Scientist: The target is a bacterial carrier domain-containing protein: MTRSEQLKALRADVDALVHADEATVLAALPQWDSLAILLVVSHFEHVHEIEITGAQVRACRTVGDILNLIHSLS

The starting minibinder is: SPTPKQIKRGISLAILQALAKVKNGGEDIEDPAAETYPDSEESQKVVVSYAPQMLEAVKEDSDEKLAELVSEAADKILAIALARQ

A model of the two together, with the target as the first chain:
């Protein structure tokens, strides 16, 4: 998958990110909570077959940082 | 053919997405297994029975508690789906 395709797939699964781009700061999103974090975790497990933790997602600052987890852990 | 583990991952994602719709003003929790198991009335009952606790975990902002509840609900839905095969 290209990075653009990875971003589209993430936005499709995670409602809090529906309008986000890679530069979007996660903490600035009003819907960025534990539910959004688990949606990201579940997206990675289901789509990428990668097991990540809520802590790894919480450590990310931007949406681009989340996408970087696909390559560093795959 | 997806493995039971992959089926459970799909169910878990669908449950979390249904919770997001309810949190954002949705009226009812949709059946998270409908795309995989179209005749899954029992699956809907499981989601409805877990919904109060899952929504409380969302309000508490506890990803650990929410993950545990979603996994329990997904296990029950998976068992229903496998029994129908």
């Amino acid at each position: 998958m290209t990075r653009s395709e990875q971003l589209k797939a993430l936005r499709a699964d995670v409602d809090a990110l529906v309008h986000a781009d890679e530069a979007t700061v996660l903490a600035a999103l009003p819907q960025w909570d534990s539910l959004a974090i688990l949606l990201v975790v579940s997206h990675f497990e289901h789509v990428h077959e990668i097991e990540i933790t809520g802590a790894q997602v919480r450590a990310c600052r931007t949406v681009g940082d989340i996408l970087n987890l696909i390559h560093s852990l795959s | 053919s997806p493995t039971p583990k992959q089926i459970k991952r799909g169910i878990s994602l669908a449950i979390l997405q249904a919770l997001a719709k309810v949190k954002n003003g949705g009226e009812d929790i949709e059946d998270p297994a409908a795309e995989t198991y179209p005749d899954s009335e029992e699956s809907q009952k499981v989601v409805v029975s877990y919904a109060p606790q899952m929504l409380e975990a969302v309000k508490e902002d506890s990803d650990e508690k929410l993950a545990e509840l979603v996994s329990e609900a997904a296990d029950k839905i998976l068992a229903i789906a496998l029994a129908r095969q």

All structures and outcomes discussed here are computed predictions, not measurements.

What does L13I do in the binder's first helix?

Colleague: It ranks worse. Binder Leu13 rests against target Asp13, Ser42 and His46, and its backbone hydrogen-bonds to Ser42. Isoleucine loses that bond and the Asp13 contact, while binder Arg9, Gln17 and Asn24 lose polar interactions. Branching close to the backbone may fit poorly here.

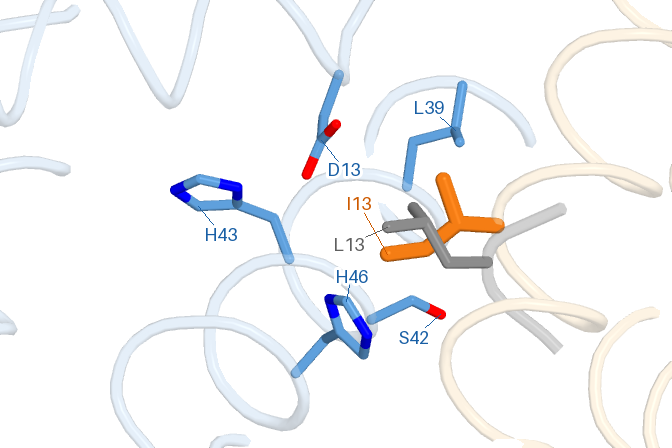
L13I, with the old side chain gray, the new one orange, and target residues including Asp13, Ser42 and His46 blue. Throughout, dashed lines are the polar contacts of just the one model drawn; the discussion ignores those that don't recur across predictions.

Scientist: What about M54A, in helix 3?

Colleague: The modelled interface improves, and this becomes the parent sequence. Neither residue keeps contact with the target, so the effect seems indirect. Binder Asp61 gains a salt bridge to target Arg58 and no longer crowds the like-charged target Asp33. Binder Ala20 meets target Leu35, although binder Gln17 and Asn24 give up hydrogen bonds.

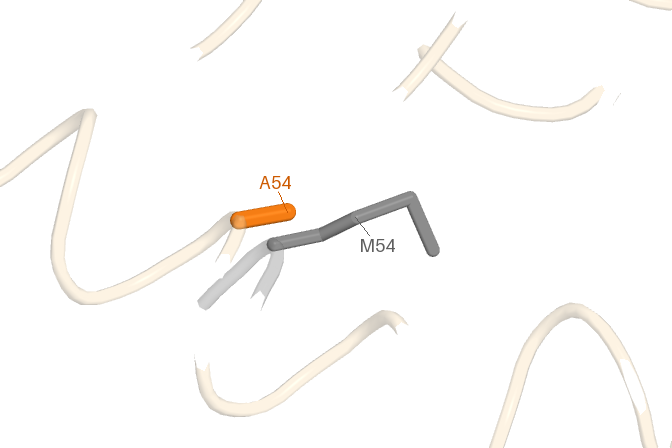
M54A, with no target residue near enough to show.

Scientist: And A67Y, in helix 4?

Colleague: The ranking holds steady, so alanine stays. Despite its size, tyrosine only grazes target Leu38, just as alanine does.

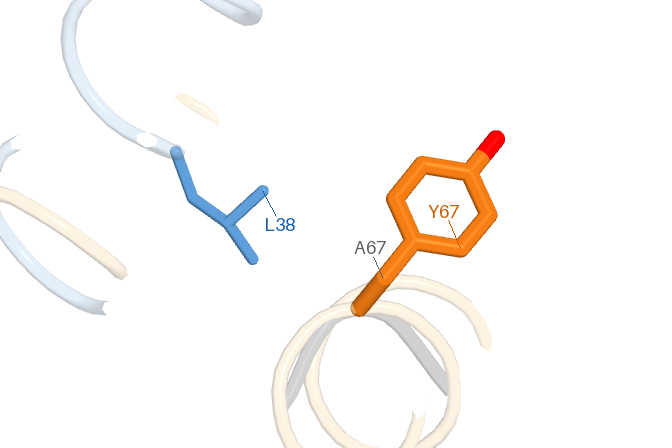
A67Y beside target Leu38.

Scientist: How does K5R fare in helix 1?

Colleague: It ranks about level and is not kept. Binder Lys5 forms a salt bridge with target Glu51, whereas arginine finds no lasting partner, suggesting that this bridge contributes little.

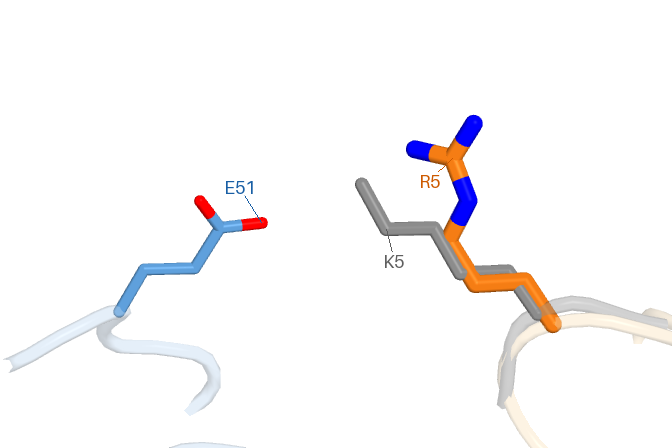
K5R near target Glu51.

Scientist: What happens with L19E, further along that helix?

Colleague: The modelled interface deteriorates sharply. Binder Leu19 lies against target Leu35, but the variant cannot be placed reliably, so its contacts are unknown. A charge beside that hydrophobic side chain is plausibly costly, since it must shed water.

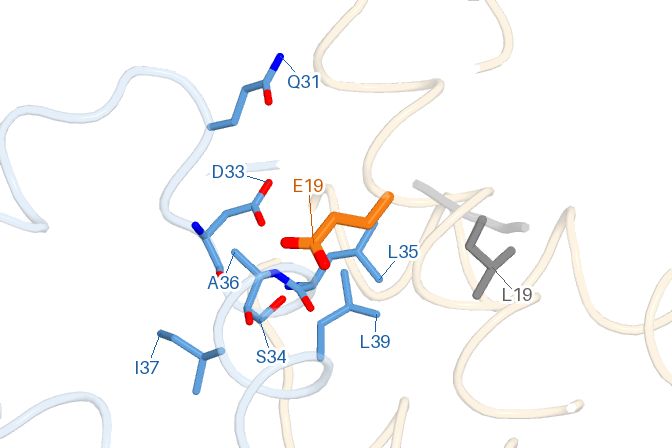
L19E overlaid on the parent's pose, near target residues including Asp33, Leu35 and Leu39.

Scientist: Back at binder position 13, what does L13K give?

Colleague: A variant that ranks worse. Lysine keeps leucine's packing partners and adds a salt bridge to target Asp13, but the backbone hydrogen bond to target Ser42 disappears. Binder Arg9 also loses its hydrogen bond to target Glu45 and its contact with target His46. The new charge pair apparently cannot compensate.

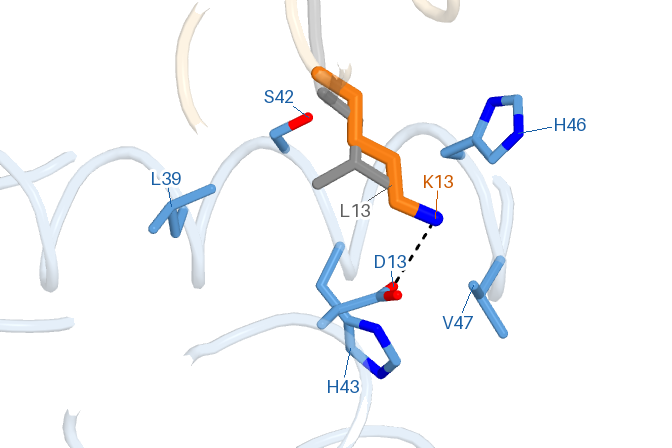
L13K among target residues including Asp13, Ser42 and His46.

Scientist: And L13V?

Colleague: This also ranks worse, so leucine remains. The shorter valine reaches only target Ser42, and binder Asn24 loses its hydrogen bond to target Asp15. Like isoleucine and lysine, valine lacks the backbone bond to Ser42, suggesting that leucine's shape seats the helix particularly well.

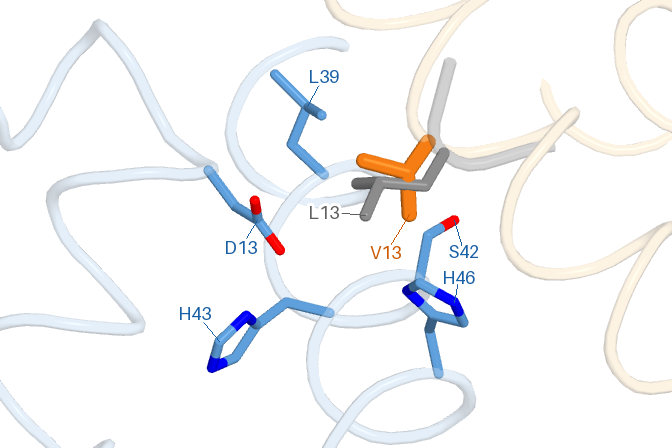
L13V with target Asp13, Ser42, His46 and their neighbours.

Scientist: How does L19Y compare with the parent sequence?

Colleague: It ranks much the same, and is not adopted. Tyrosine touches target Leu35 more lightly than leucine, while helix 4 contacts shift a little. Given the glutamate result, this position seems to accept an uncharged ring far more readily than a negative charge.

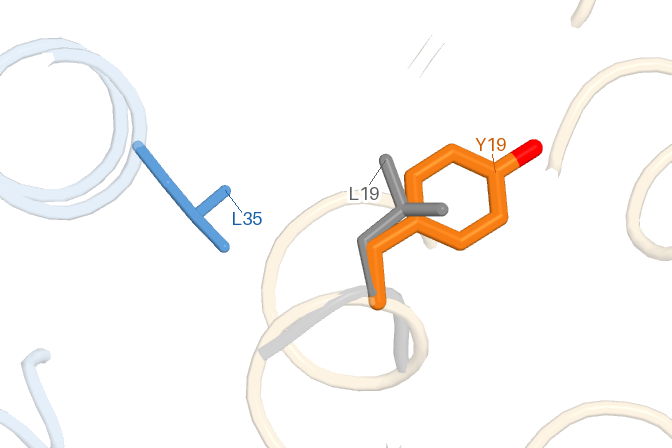
L19Y beside target Leu35.

Scientist: What about A67M?

Colleague: There is no real change in rank, so it is set aside. Methionine, like alanine, just brushes target Leu38. Elsewhere, binder Val58 meets target Asp33, and binder Arg9 loses its hydrogen bond to the target's Glu45 backbone.

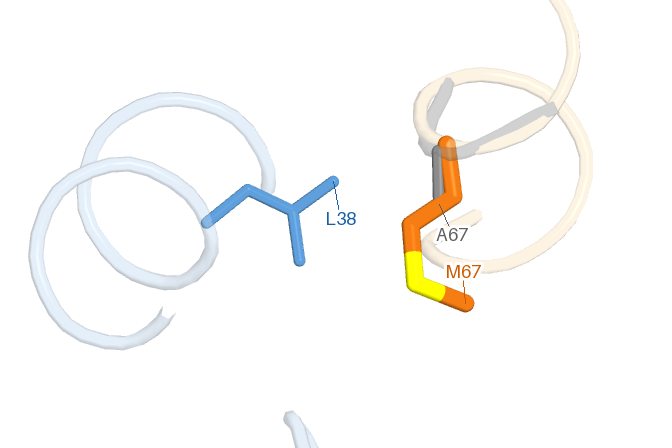
A67M next to target Leu38.

Scientist: And a polar side chain there, A67Q?

Colleague: Again a tie, leaving alanine in place. Glutamine also only skims target Leu38. Aromatic, aliphatic and polar substitutions behave alike here, as expected at the edge of an interface.

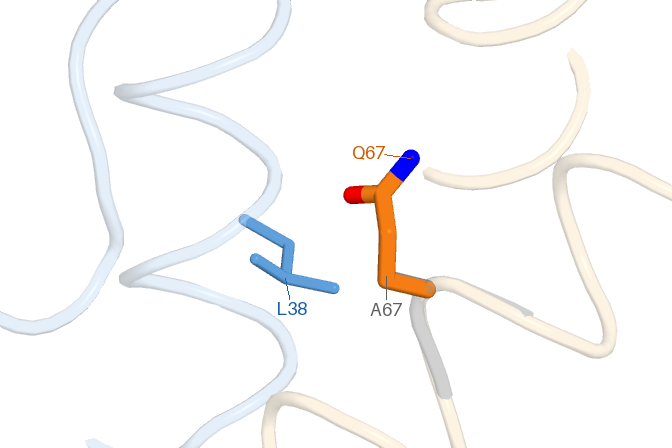
A67Q alongside target Leu38.

Scientist: What does D63E do, also in helix 4?

Colleague: The modelled interface is about as good as before, and aspartate stays. Both acids pair with target Arg58. The longer glutamate also reaches target Leu38, and its backbone hydrogen-bonds to target Ser34. However, binder Ala20 and Lys23 leave target Leu35, and binder Asp61 again approaches target Asp33, so gains and losses may cancel.

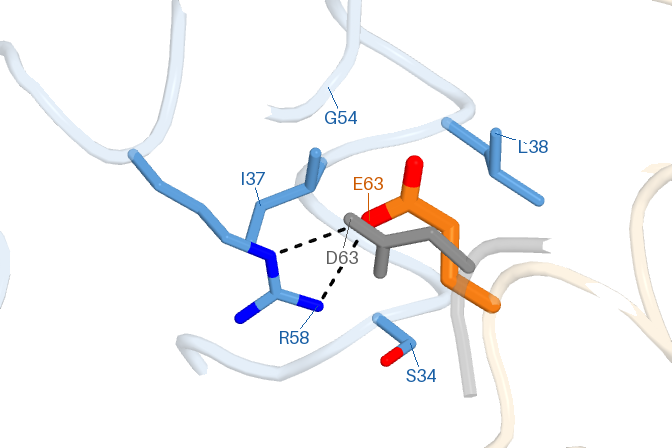
D63E near target residues including Ser34, Leu38 and Arg58.

Scientist: What comes of K23W, in helix 1?

Colleague: It ranks on a par with the parent sequence, which keeps lysine. Tryptophan replaces the salt bridge to target Asp33 with a hydrogen bond and still lies against target Leu35. Both side chains combine a nonpolar surface with a hydrogen-bond donor, which may explain the tolerance.

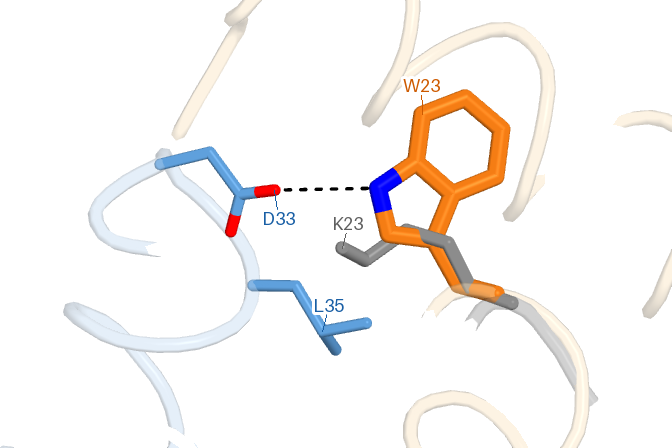
K23W with target Asp33 and Leu35.

Scientist: And D61S, in the loop before helix 4?

Colleague: The rank hardly moves, so it is not carried forward. Binder Asp61 hydrogen-bonds to the backbone of target Ser34 and pairs with target Arg58, while serine scarcely reaches either. Those interactions appear dispensable, perhaps because binder Asp63 also engages Arg58.

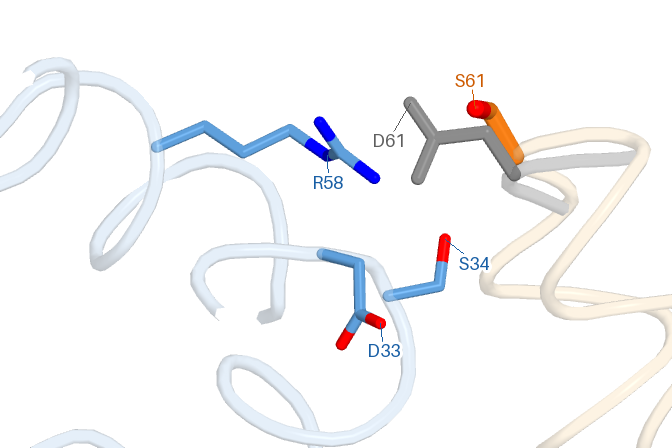
D61S near target Asp33, Ser34 and Arg58.

Scientist: What is the effect of P32V, in helix 2?

Colleague: This variant ranks better, and P32V joins M54A in the parent sequence. Neither proline nor valine has a persistent target contact. Binder Gln17 regains a hydrogen bond to target Asp13, while binder Ala20 parts from target Leu35. Removing proline might steady the helix, but the contacts do not establish the cause.

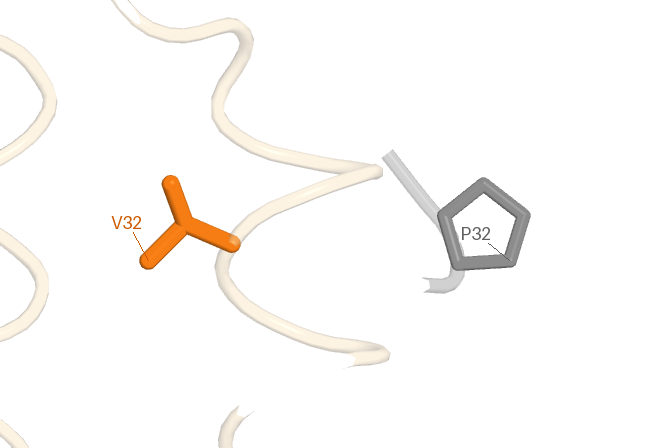
P32V with the old binder overlaid on the new pose and no target residue close enough to draw.

Scientist: How about reversing a charge in helix 1 with R9E?

Colleague: It ranks essentially the same, so arginine is retained. Glutamate still rests against target Glu45 and His46, but lacks arginine's hydrogen bond to the Glu45 backbone and its salt bridge to target Glu51. As with K5R, pairing with Glu51 seems to matter little.

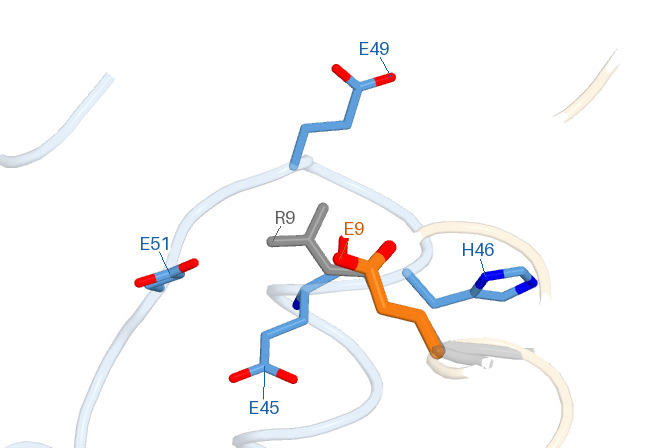
R9E near target Glu45, His46, Glu49 and Glu51.

Scientist: What does L66F do in helix 4?

Colleague: The modelled interface deteriorates, and leucine stays. Phenylalanine contacts the same target residues, Ser34, Leu35 and Leu38, and the nearby binder loop gains hydrogen bonds to Ser34. Yet binder Leu13 loses its packing against target Ser42, and binder Leu19 against target Leu35. The bulkier ring may nudge helix 1 out of position.

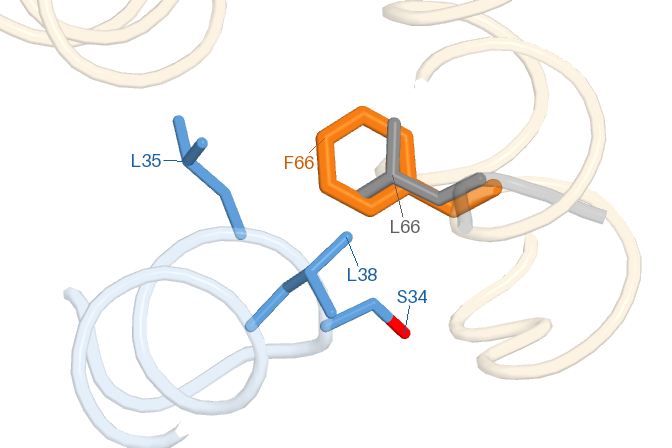
L66F beside target Ser34, Leu35 and Leu38.

Scientist: And S12T, in helix 1?

Colleague: It makes no appreciable difference to the ranking and is left out. Serine and threonine both make only glancing contact with target Ser42.

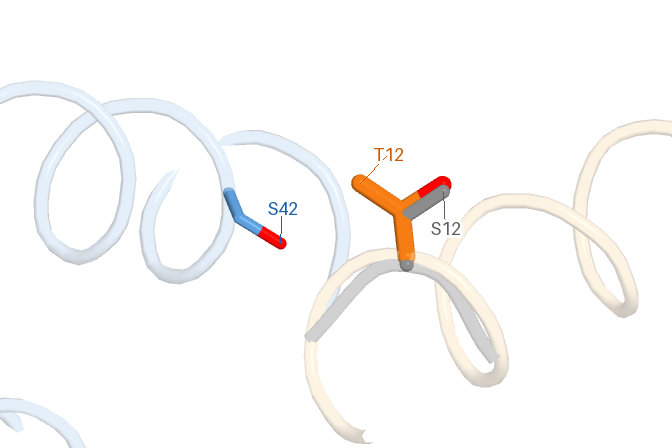
S12T near target Ser42.

Scientist: What about A57D, in helix 3?

Colleague: That ranks about even, so the parent sequence stands. Both residues are at the fringe of target Ser34, and a new contact between binder Ala67 and target Leu38 brings no evident benefit.

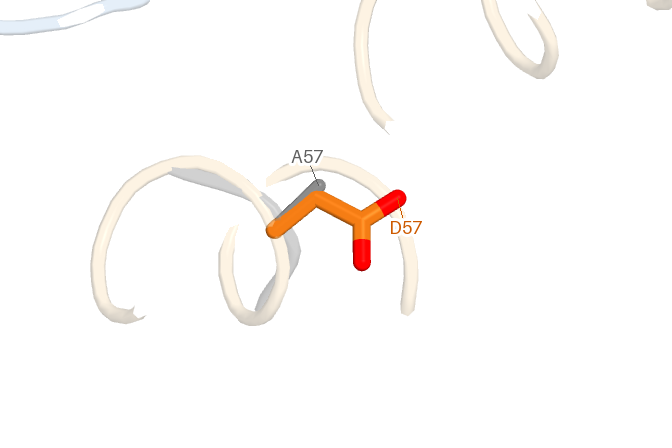
A57D, with no target residue close enough to appear.

Scientist: Which design is best overall?

Colleague: The P32V/M54A variant, which ranks far better than the starting design and has a confidently predicted interface: SPTPKQIKRGISLAILQALAKVKNGGEDIEDVAAETYPDSEESQKVVVSYAPQALEAVKEDSDEKLAELVSEAADKILAIALARQ

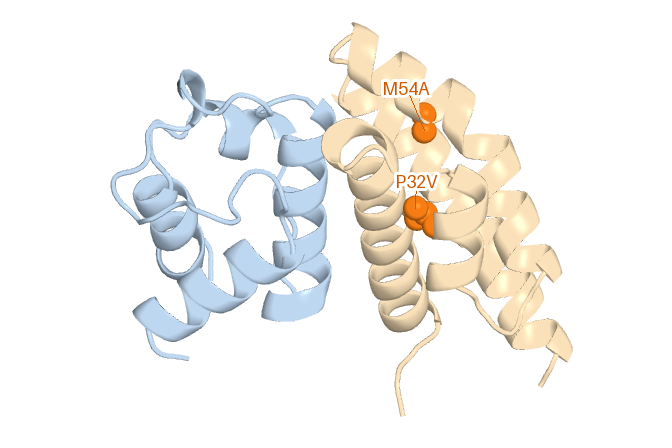
The final complex, with the target pale blue, the binder pale orange and the P32V/M54A side chains as orange spheres.

Scientist: So what does this target want from a binder?

Colleague: The predictions favor hydrophobic cover for the target's Leu35, Leu38 and Leu39 patch, supplied by binder Leu16, Leu19, Val58 and Leu66, although positions 16 and 58 are untested. They also favor leucine at binder position 13, against target Asp13, Ser42 and His46.

Around that core, binder Gln17 and Asn24 hydrogen-bond to target Asp13 and Asp15, binder Lys23 pairs with target Asp33, and binder Asp61 and Asp63 pair with target Arg58. Individual salt bridges look replaceable, including those to target Glu51, and binder position 67 is permissive.

The things to avoid in the binder are a negative charge at position 19 above all, isoleucine, valine or lysine at 13, and phenylalanine at 66. The predictions favor keeping those leucines together with Val32 and Ala54, which seem to help from outside the contact surface.